# Designing a minibinder for the sensor kinase CqsS

The target is the CAI-1 autoinducer sensor kinase/phosphatase CqsS.

Target sequence: MENRKKKILVFDDEKTILDVFTIIFAENGYEVEISETSHDILERVESFQPDLILMDNWIPNIGGIQALKLLRKKEEYKNIPVIYISANSDISALAKKAEADDFIAKPFDLVALENLVGKFLCKN

Starting binder: QKEKEKERRERLKILRKALRYFREFQRQAKKAGNKDAIKKFQKKFERLFFMLVKANRKGKSTEFLRKILSKFKKLLKEFKEFVKKQ

Computed backbone of the complex, before any changes:
């Protein structure tokens, strides 16, 4: 099989949501790694080499905005697409502040999430 | 150890079958025209899926998981009947 699995790194501390993502994305043929913490983003990105990051705004430790600022400062990682996730009504502003490539609000439509992920991973 | 592995495989099978029911709903919903009613059914399917995943994480019995799975089948049947009456 010539196709390499696309890699999704998910930062969220809600365990049921993480299980849902793992099941759905694995069934769609993606490789998935999760993190319940935000301070270790550079270490995880280096080791996993994701093609896409899902970042929850309320991820523990430094939070989603600060985690993405660390990521964007690294030249080798700054172009990794990021989808920002938040229940906050100002999610568009939060995503812009975090320099995310797109966003999705909680509670989210699983179909909409899958389509958005596919937009970033299937365009090449 | 063999019994725990068999139970783990059965749990995974239940989760995957639930997802297949959800996928079938999604496929048929694309053909239907009533977007508001479809959103209502979609939220119900998503709630059932989150319930199933949470129950599995909490270590509920496979019998309990199968009860939730049966609700997926019933909900898909309800949706199909709703579409027919449109």
């Amino acid at each position: 099989m010539e196709n390499r699995k696309k890699k999704i790194l998910v930062f969220d501390d809600e365990k049921t949501i993480l299980d849902v993502f793992t099941i759905i994305f694995a069934e769609n043929g993606y490789e998935v790694e999760i993190s319940e913490t935000s301070h270790d983003i550079l270490e995880r990105v280096e080791s996993f080499q994701p093609d896409l990051i899902l970042m929850d705004n309320w991820i523990p430790n430094i939070g989603g905005i600060q985690a993405l600022k660390l990521l964007r400062k690294k030249e080798e990682y700054k172009n990794i697409p990021v989808i920002y996730i938040s229940a906050n009504s100002d999610i568009s502003a939060l995503a812009k502040k975090a320099e995310a490539d797109d966003f999705i609000a909680k509670p989210f439509d699983l179909v909409a999430l899958e389509n958005l992920v596919g937009k970033f991973l299937c365009k090449n | 150890q063999k019994e725990k592995e068999k139970e783990r495989r059965e749990r995974l099978k239940i989760l995957r079958k639930a997802l297949r029911y959800f996928r079938e709903f999604q496929r048929q919903a694309k053909k239907a025209g009533n977007k508001d009613a479809i959103k209502k059914f979609q939220k119900k399917f998503e709630r059932l899926f989150f319930m199933l995943v949470k129950a599995n994480r909490k270590g509920k019995s496979t019998e309990f998981l199968r009860k939730i799975l049966s609700k997926f089948k019933k909900l898909l049947k309800e949706f199909k009947e709703f579409v027919k009456k449109q």

All structures and binding changes here are computed predictions, not laboratory measurements.

## Helix 2 and the surface around target V20

What happens with F50L and V53Y, both in the binder's second helix?

Prediction: The variant ranks far worse than the starting design, our initial baseline. F50 lay against target I17 and V20, and V53 against target T16, D19 and V20. The variant cannot be placed reliably. Tyrosine may be too bulky for valine's spot, though the substitutions are not tested separately.

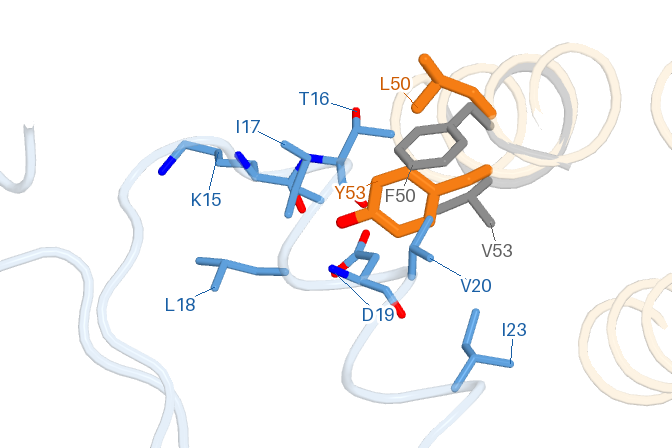
F50L and V53Y laid onto the baseline pose near target T16, I17, D19 and V20, with old side chains gray, new ones orange and target residues blue. The close-ups each come from a single predicted structure, whose polar contacts are dashed; a bond that most other predictions lack is treated as absent in the text.

How do the neighboring substitutions F49S and F50R fare?

Prediction: Computed binding is about the same. The phenylalanines covered a greasy patch of target I17, V20 and I24. Now the binder sits differently, with S49 grazing target T16 and V20 and R50 grazing T16. The new pose may compensate for the lost packing.

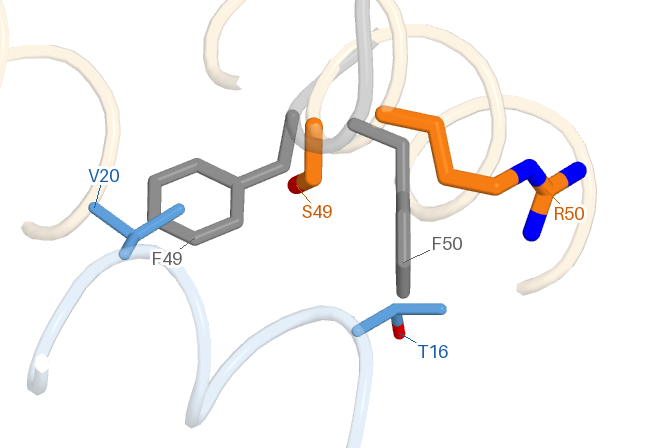
F49S and F50R near target T16 and V20, with the old binder laid onto the new pose.

What about E46V with F49L, a helical turn apart?

Prediction: This pair is predicted to bind worse, and its pose is uncertain. Valine removes a negative charge that sat close to target D109, but also gives up E46's hydrogen bond to the backbone of target L110. Leucine offers less surface than F49 did to target V20 and I24. Either loss could matter.

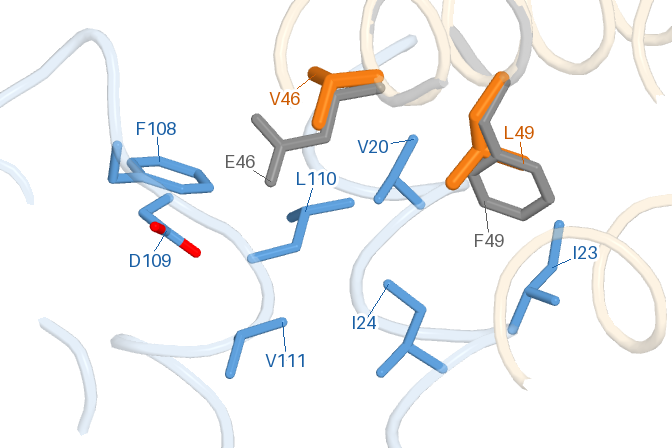
E46V and F49L laid onto the baseline pose near target V20, I24, D109 and L110.

## Both helices, from target E27 to the F108 loop

What do L19G and R23N do in the binder's first helix?

Prediction: The calculation strongly disfavors them, and no dependable pose emerges. L19 rested on target E27, while R23 hydrogen-bonded to target N28 and formed a salt bridge with target E114. Glycine has no side chain to pack and tends to destabilize helices, and asparagine is short and uncharged.

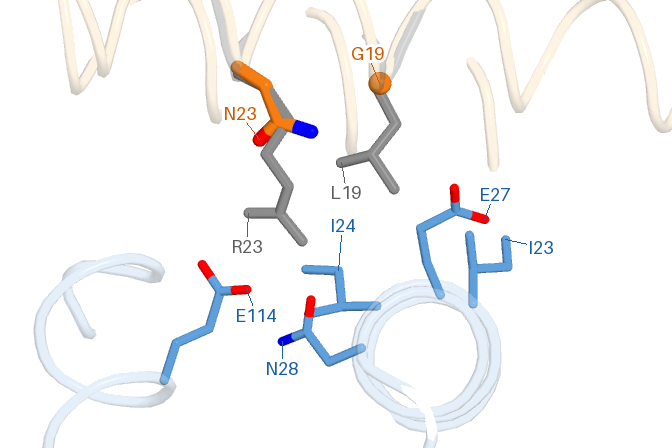
L19G and R23N laid onto the baseline pose near target E27, N28 and E114.

Does shortening two helix 2 side chains, with Q42N and F50V, matter?

Prediction: The ranking hardly moves. Q42's hydrogen bond to target D109 gives way to N42's faint contact with D109 and V111. V50 only brushes target T16, whereas F50 packed on target I17 and V20. That packing appears dispensable here.

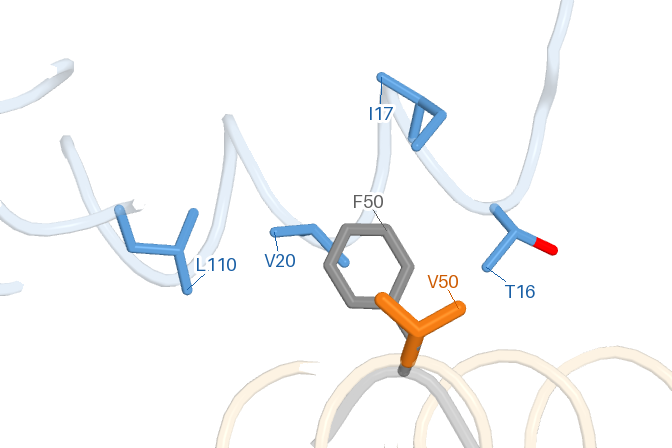
F50V beside target T16, I17, V20 and L110.

And L19K with F50I, one substitution in each helix?

Prediction: Predicted affinity falls sharply. Lysine might seem a natural partner for target E27, which L19 touched, but the complex is too uncertain to show any pairing. Since position 50 accepted the similar valine, suspicion leans toward losing the hydrophobic leucine.

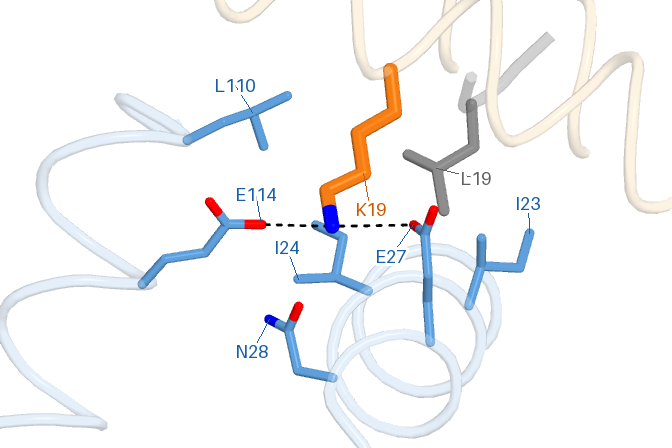
L19K near target I23, I24, E27 and L110.

What if Q42N is paired with F22W in helix 1?

Prediction: This variant is predicted to bind far better and becomes the baseline. F22 touched target L110, and the larger W22 spans both F108 and L110. Binder residue 42 trades its hydrogen bond to target D109 for one to the backbone of target F108. The broad ring and short amide plausibly suit this loop together, as Q42N brought no gain alongside F50V.

Other contacts shift too. Binder L15 meets target I23, binder R16 meets target E27, and binder Q26 hydrogen-bonds to target D109. Binder E46 no longer crowds D109's negative charge, though it loses its backbone hydrogen bond, and binder R23 loses its bond to target N28.

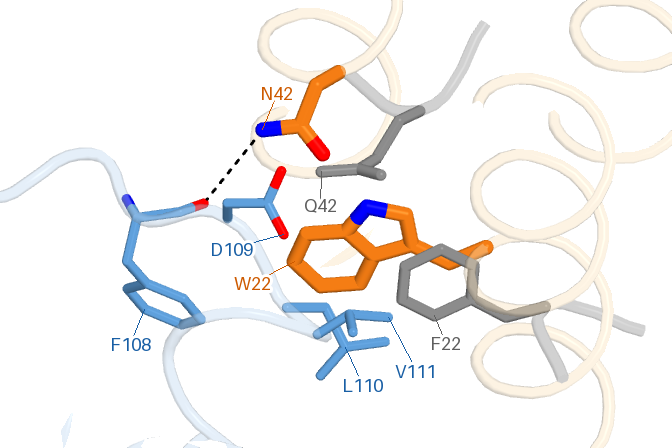
F22W and Q42N beside target F108, D109, L110 and V111.

## The salt bridges and their neighbors

How does the new baseline take methionine in both helices, R23M and F49M?

Prediction: Predicted binding is much weaker. The binder adopts another pose, with M23 on target F108 and M49 spreading from target V20 onto T16 and I17. Neutral methionine cannot keep R23's salt bridge to target E114, which may have helped set the binder's orientation.

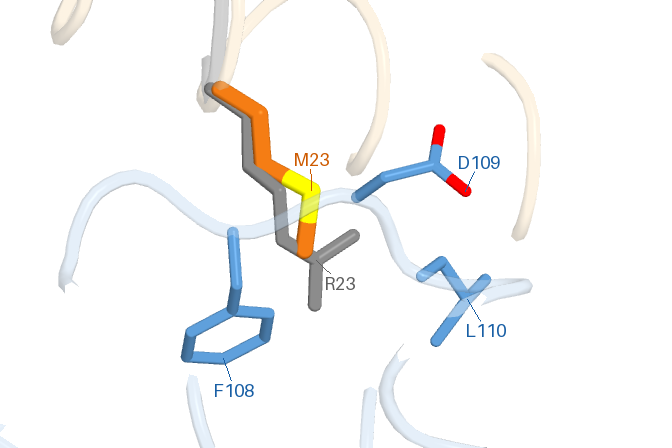
R23M near target F108, D109 and L110, with the old binder laid onto the new pose.

What follows from N42Q and R57H, toward opposite ends of helix 2?

Prediction: The variant ranks far below the baseline. Q42 leans on target D109 without N42's bond to the F108 backbone. R57 packed on target K15, hydrogen-bonded to its backbone and formed a salt bridge with target D19, whereas the shorter, mostly neutral H57 only hydrogen-bonds to D19. Both ends lose polar contacts, so either could be responsible.

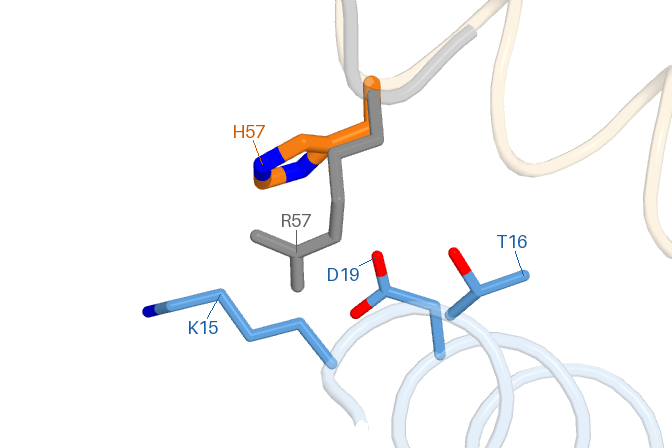
R57H beside target K15, T16 and D19.

What is the effect of W22R with N42L?

Prediction: The pair is heavily disfavored by the calculation. R22 forms a salt bridge with target D109, bonds to the F108 backbone and still touches L110, but W22's packing on F108 is gone. L42, whose side chain cannot hydrogen-bond, makes no lasting contact. Binder Q26 also slips from target L110 and the V111 backbone, and binder V53 from target I23. The new charge pair apparently cannot cover these losses.

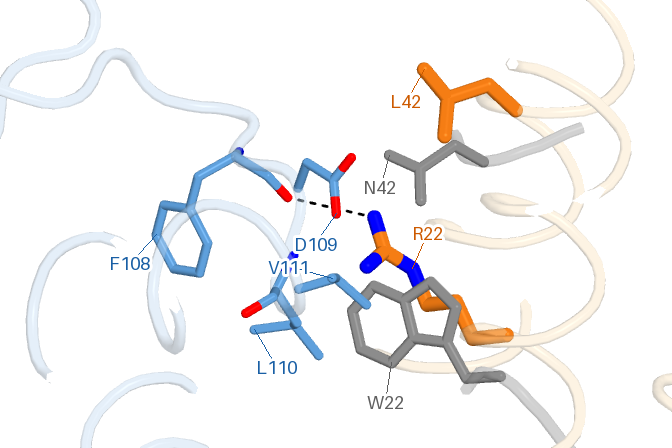
W22R and N42L beside target F108, D109, L110 and V111.

Where does F49S lead when combined with R57I?

Prediction: Predicted affinity drops steeply, with no trustworthy placement. Serine lacks the ring that lay on target V20, and isoleucine cannot reproduce R57's polar contacts with target K15 and D19. F49S was tolerated earlier, which points toward R57I, but that was with another baseline and pose.

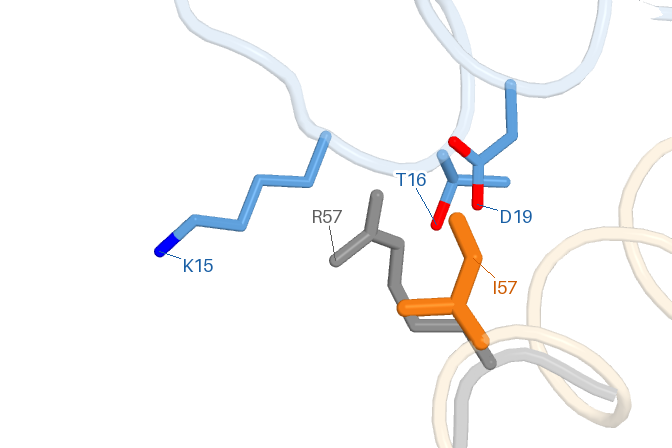
R57I laid onto the baseline pose near target K15, T16 and D19.

Back in helix 1, how do L19M and R23D perform?

Prediction: They rank much worse, and the binding arrangement is unresolved. L19 nestled against target I24, E27 and L110, and methionine is a fairly mild replacement. Aspartate, however, reverses R23's charge opposite target E114, making repulsion a plausible explanation.

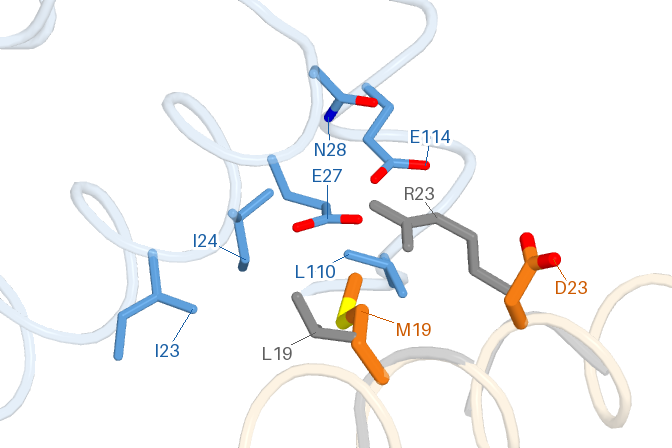
L19M and R23D laid onto the baseline pose near target I24, E27, L110 and E114.

## Around target P107 and F108

What comes of K30R in helix 1 and E46Y in helix 2?

Prediction: Predicted binding is much stronger, and both substitutions are carried into the next baseline. E46 touched target P107, while Y46 lies against P107 and F108. Binder K43 also reaches P107, and binder F50 moves off target I17 and V20 toward E14. An aromatic ring should suit proline and phenylalanine better than a carboxylate does. Neither K30 nor R30 keeps contact with the target, so tyrosine is the likelier contributor, though it is not tested alone.

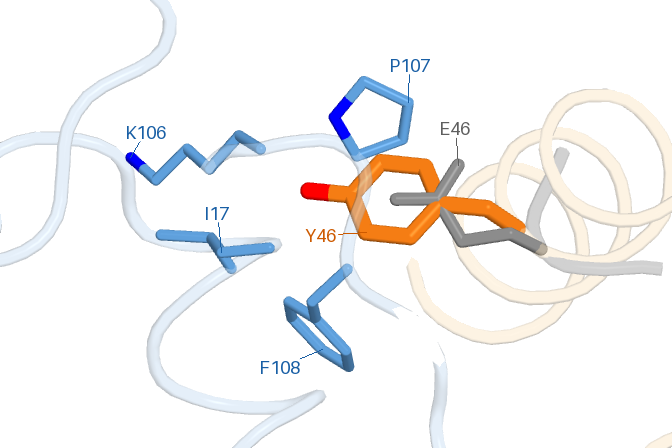
E46Y beside target I17, K106, P107 and F108.

How about R16N and W22D, both in helix 1?

Prediction: This variant is predicted to bind far worse. R16's salt bridge with target E27 disappears, and N16 only skims target I23 and E27. D22 still touches target L110 but not F108. Binder N42 loses its backbone hydrogen bond and binder K43 leaves target P107, although binder F49 picks up L110. Losing the large ring may loosen the hold on the whole loop.

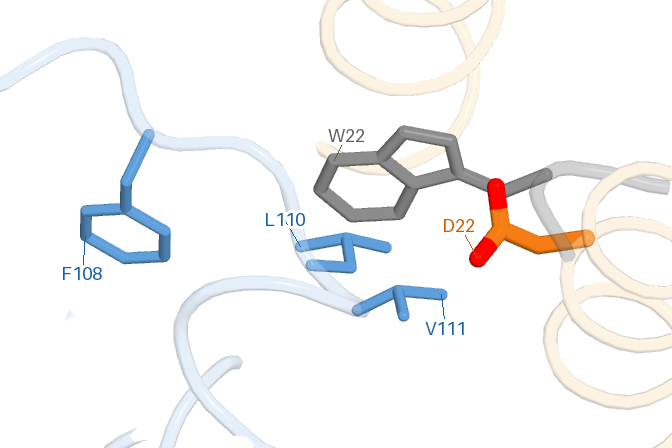
W22D near target F108, L110 and V111.

## Along the binder's helices

Do A37R and I38V, early in helix 2, make a difference?

Prediction: The ranking is essentially unchanged. Neither position engages the target steadily before or after, so the added charge and trimmed side chain seem to have nothing to act on.

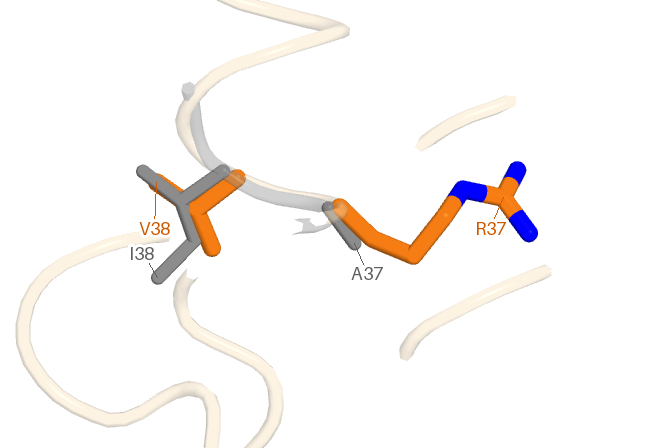
A37R and I38V, with no target residue close enough to be drawn.

What about K54E in helix 2 with L76R in helix 3?

Prediction: Predicted affinity stays about level. E54 settles against target T16, which K54 only grazed, while position 76 stays out of contact. Binder F50 regains target I17, and binder R57 exchanges its salt bridge with target D19 for a hydrogen bond to T16. That bridge therefore looks replaceable, at least with arginine still present.

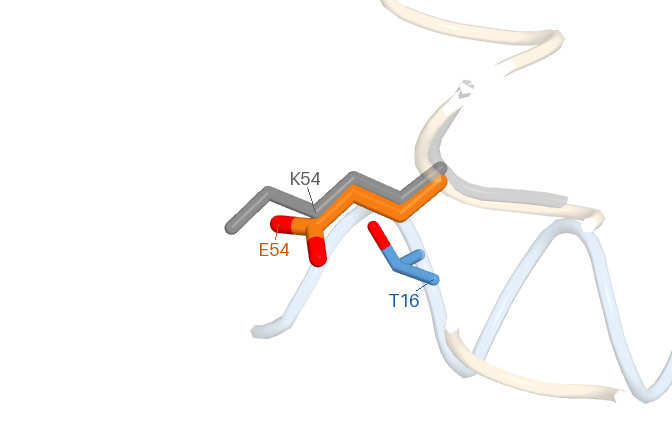
K54E beside target T16.

What happens with R30L in helix 1 and Y46T in helix 2?

Prediction: The calculation disfavors this variant by a wide margin. Position 30 still has no stable target contact. Small T46 only just reaches target P107 and F108, where Y46 packed, and binder K43 loses P107. Binder F50 swings from target E14 back to I17 and V20, and binder R23 regains target N28. The earlier gain's contacts largely unwind, supporting the inference that the ring at 46 matters.

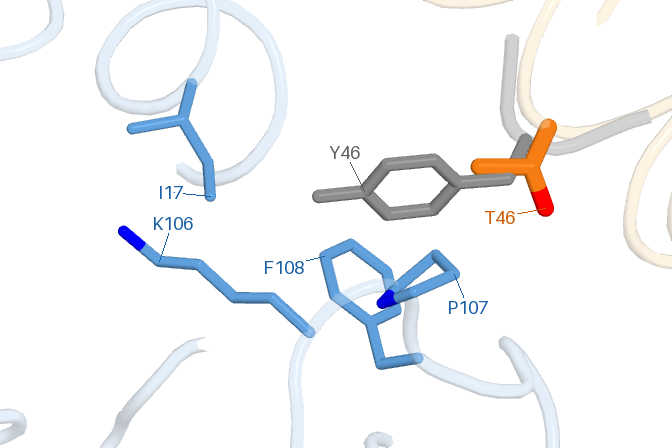
Y46T beside target I17, K106, P107 and F108.

How does the binder respond to E10K and R27K in helix 1?

Prediction: Computed binding is much the same. Both binder positions lack sustained contact with the target in either design, which probably explains why even a charge reversal passes unnoticed.

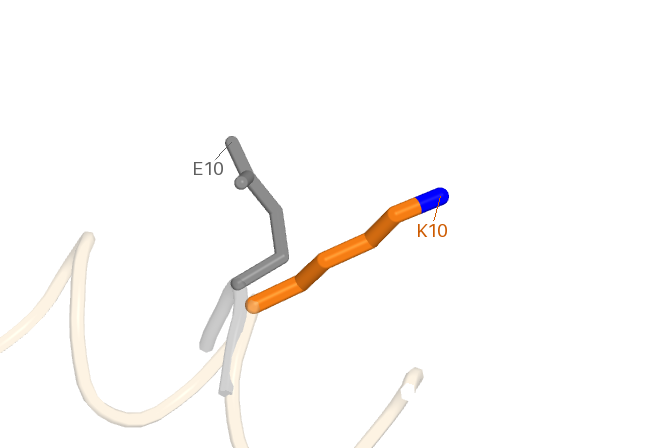
E10K, with no target residue near enough to be drawn.

What do Q26Y in helix 1 and F50H in helix 2 bring?

Prediction: The variant ranks about even with the baseline, which is retained. Like Q26, Y26 hydrogen-bonds to target D109 and packs along D109, L110 and V111, though its backbone partner shifts from V111 to L110. H50 keeps F50's packing on target E14 and T16 and adds a hydrogen bond to E14. Both seem largely to repeat their predecessors' work.

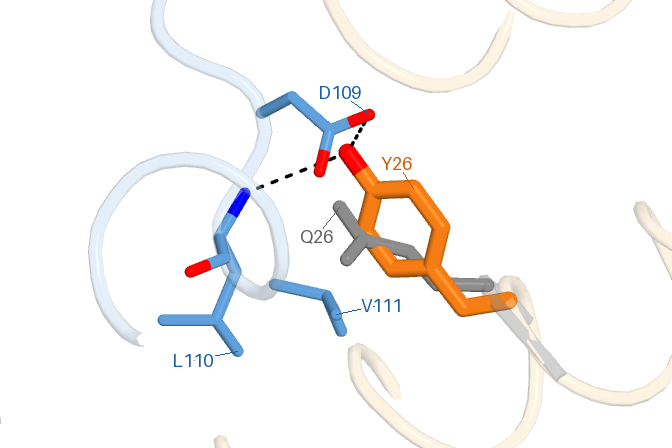
Q26Y beside target D109, L110 and V111.

## The whole interface

The best design carries F22W, K30R, Q42N and E46Y. It is predicted to bind far better than the starting design, with a confidently modelled interface.

Final sequence: QKEKEKERRERLKILRKALRYWREFQRQARKAGNKDAIKKFNKKFYRLFFMLVKANRKGKSTEFLRKILSKFKKLLKEFKEFVKKQ

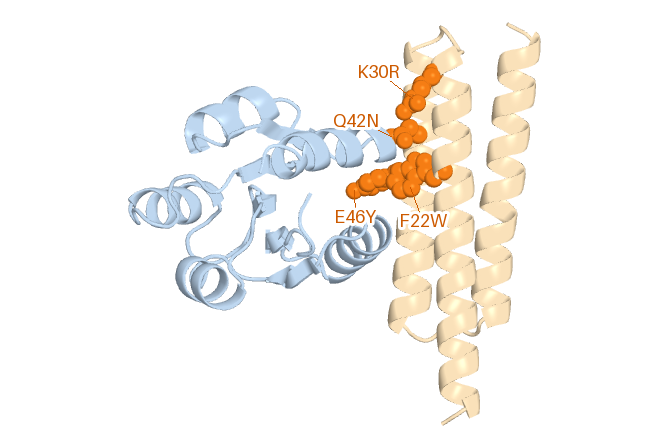
The whole final complex, with the target pale blue, the binder pale orange and side chains that differ from the start as orange spheres.

The predictions favor a close grip on the target's P107 to V111 stretch. That means large aromatics at binder positions 22 and 46, flanking target F108, and a short amide at 42 to bond with its backbone. Position 26 suits a side chain that both packs and hydrogen-bonds to target D109, either glutamine or tyrosine.

Along the target's T16 to E27 helix, the favored design keeps hydrophobic binder residues L15, L19, F49 and V53, while position 50 is more forgiving. Arginines at binder positions 16, 23 and 57 meet the target's acidic E27, E114 and D19.

The calculations argue against small or charged residues at 19 and 22, a small residue at 46, replacing those arginines, and probably a bulky ring at 53. Because substitutions came in pairs, these individual preferences remain inferences. Variants that change only positions away from the target leave predicted binding about where it was.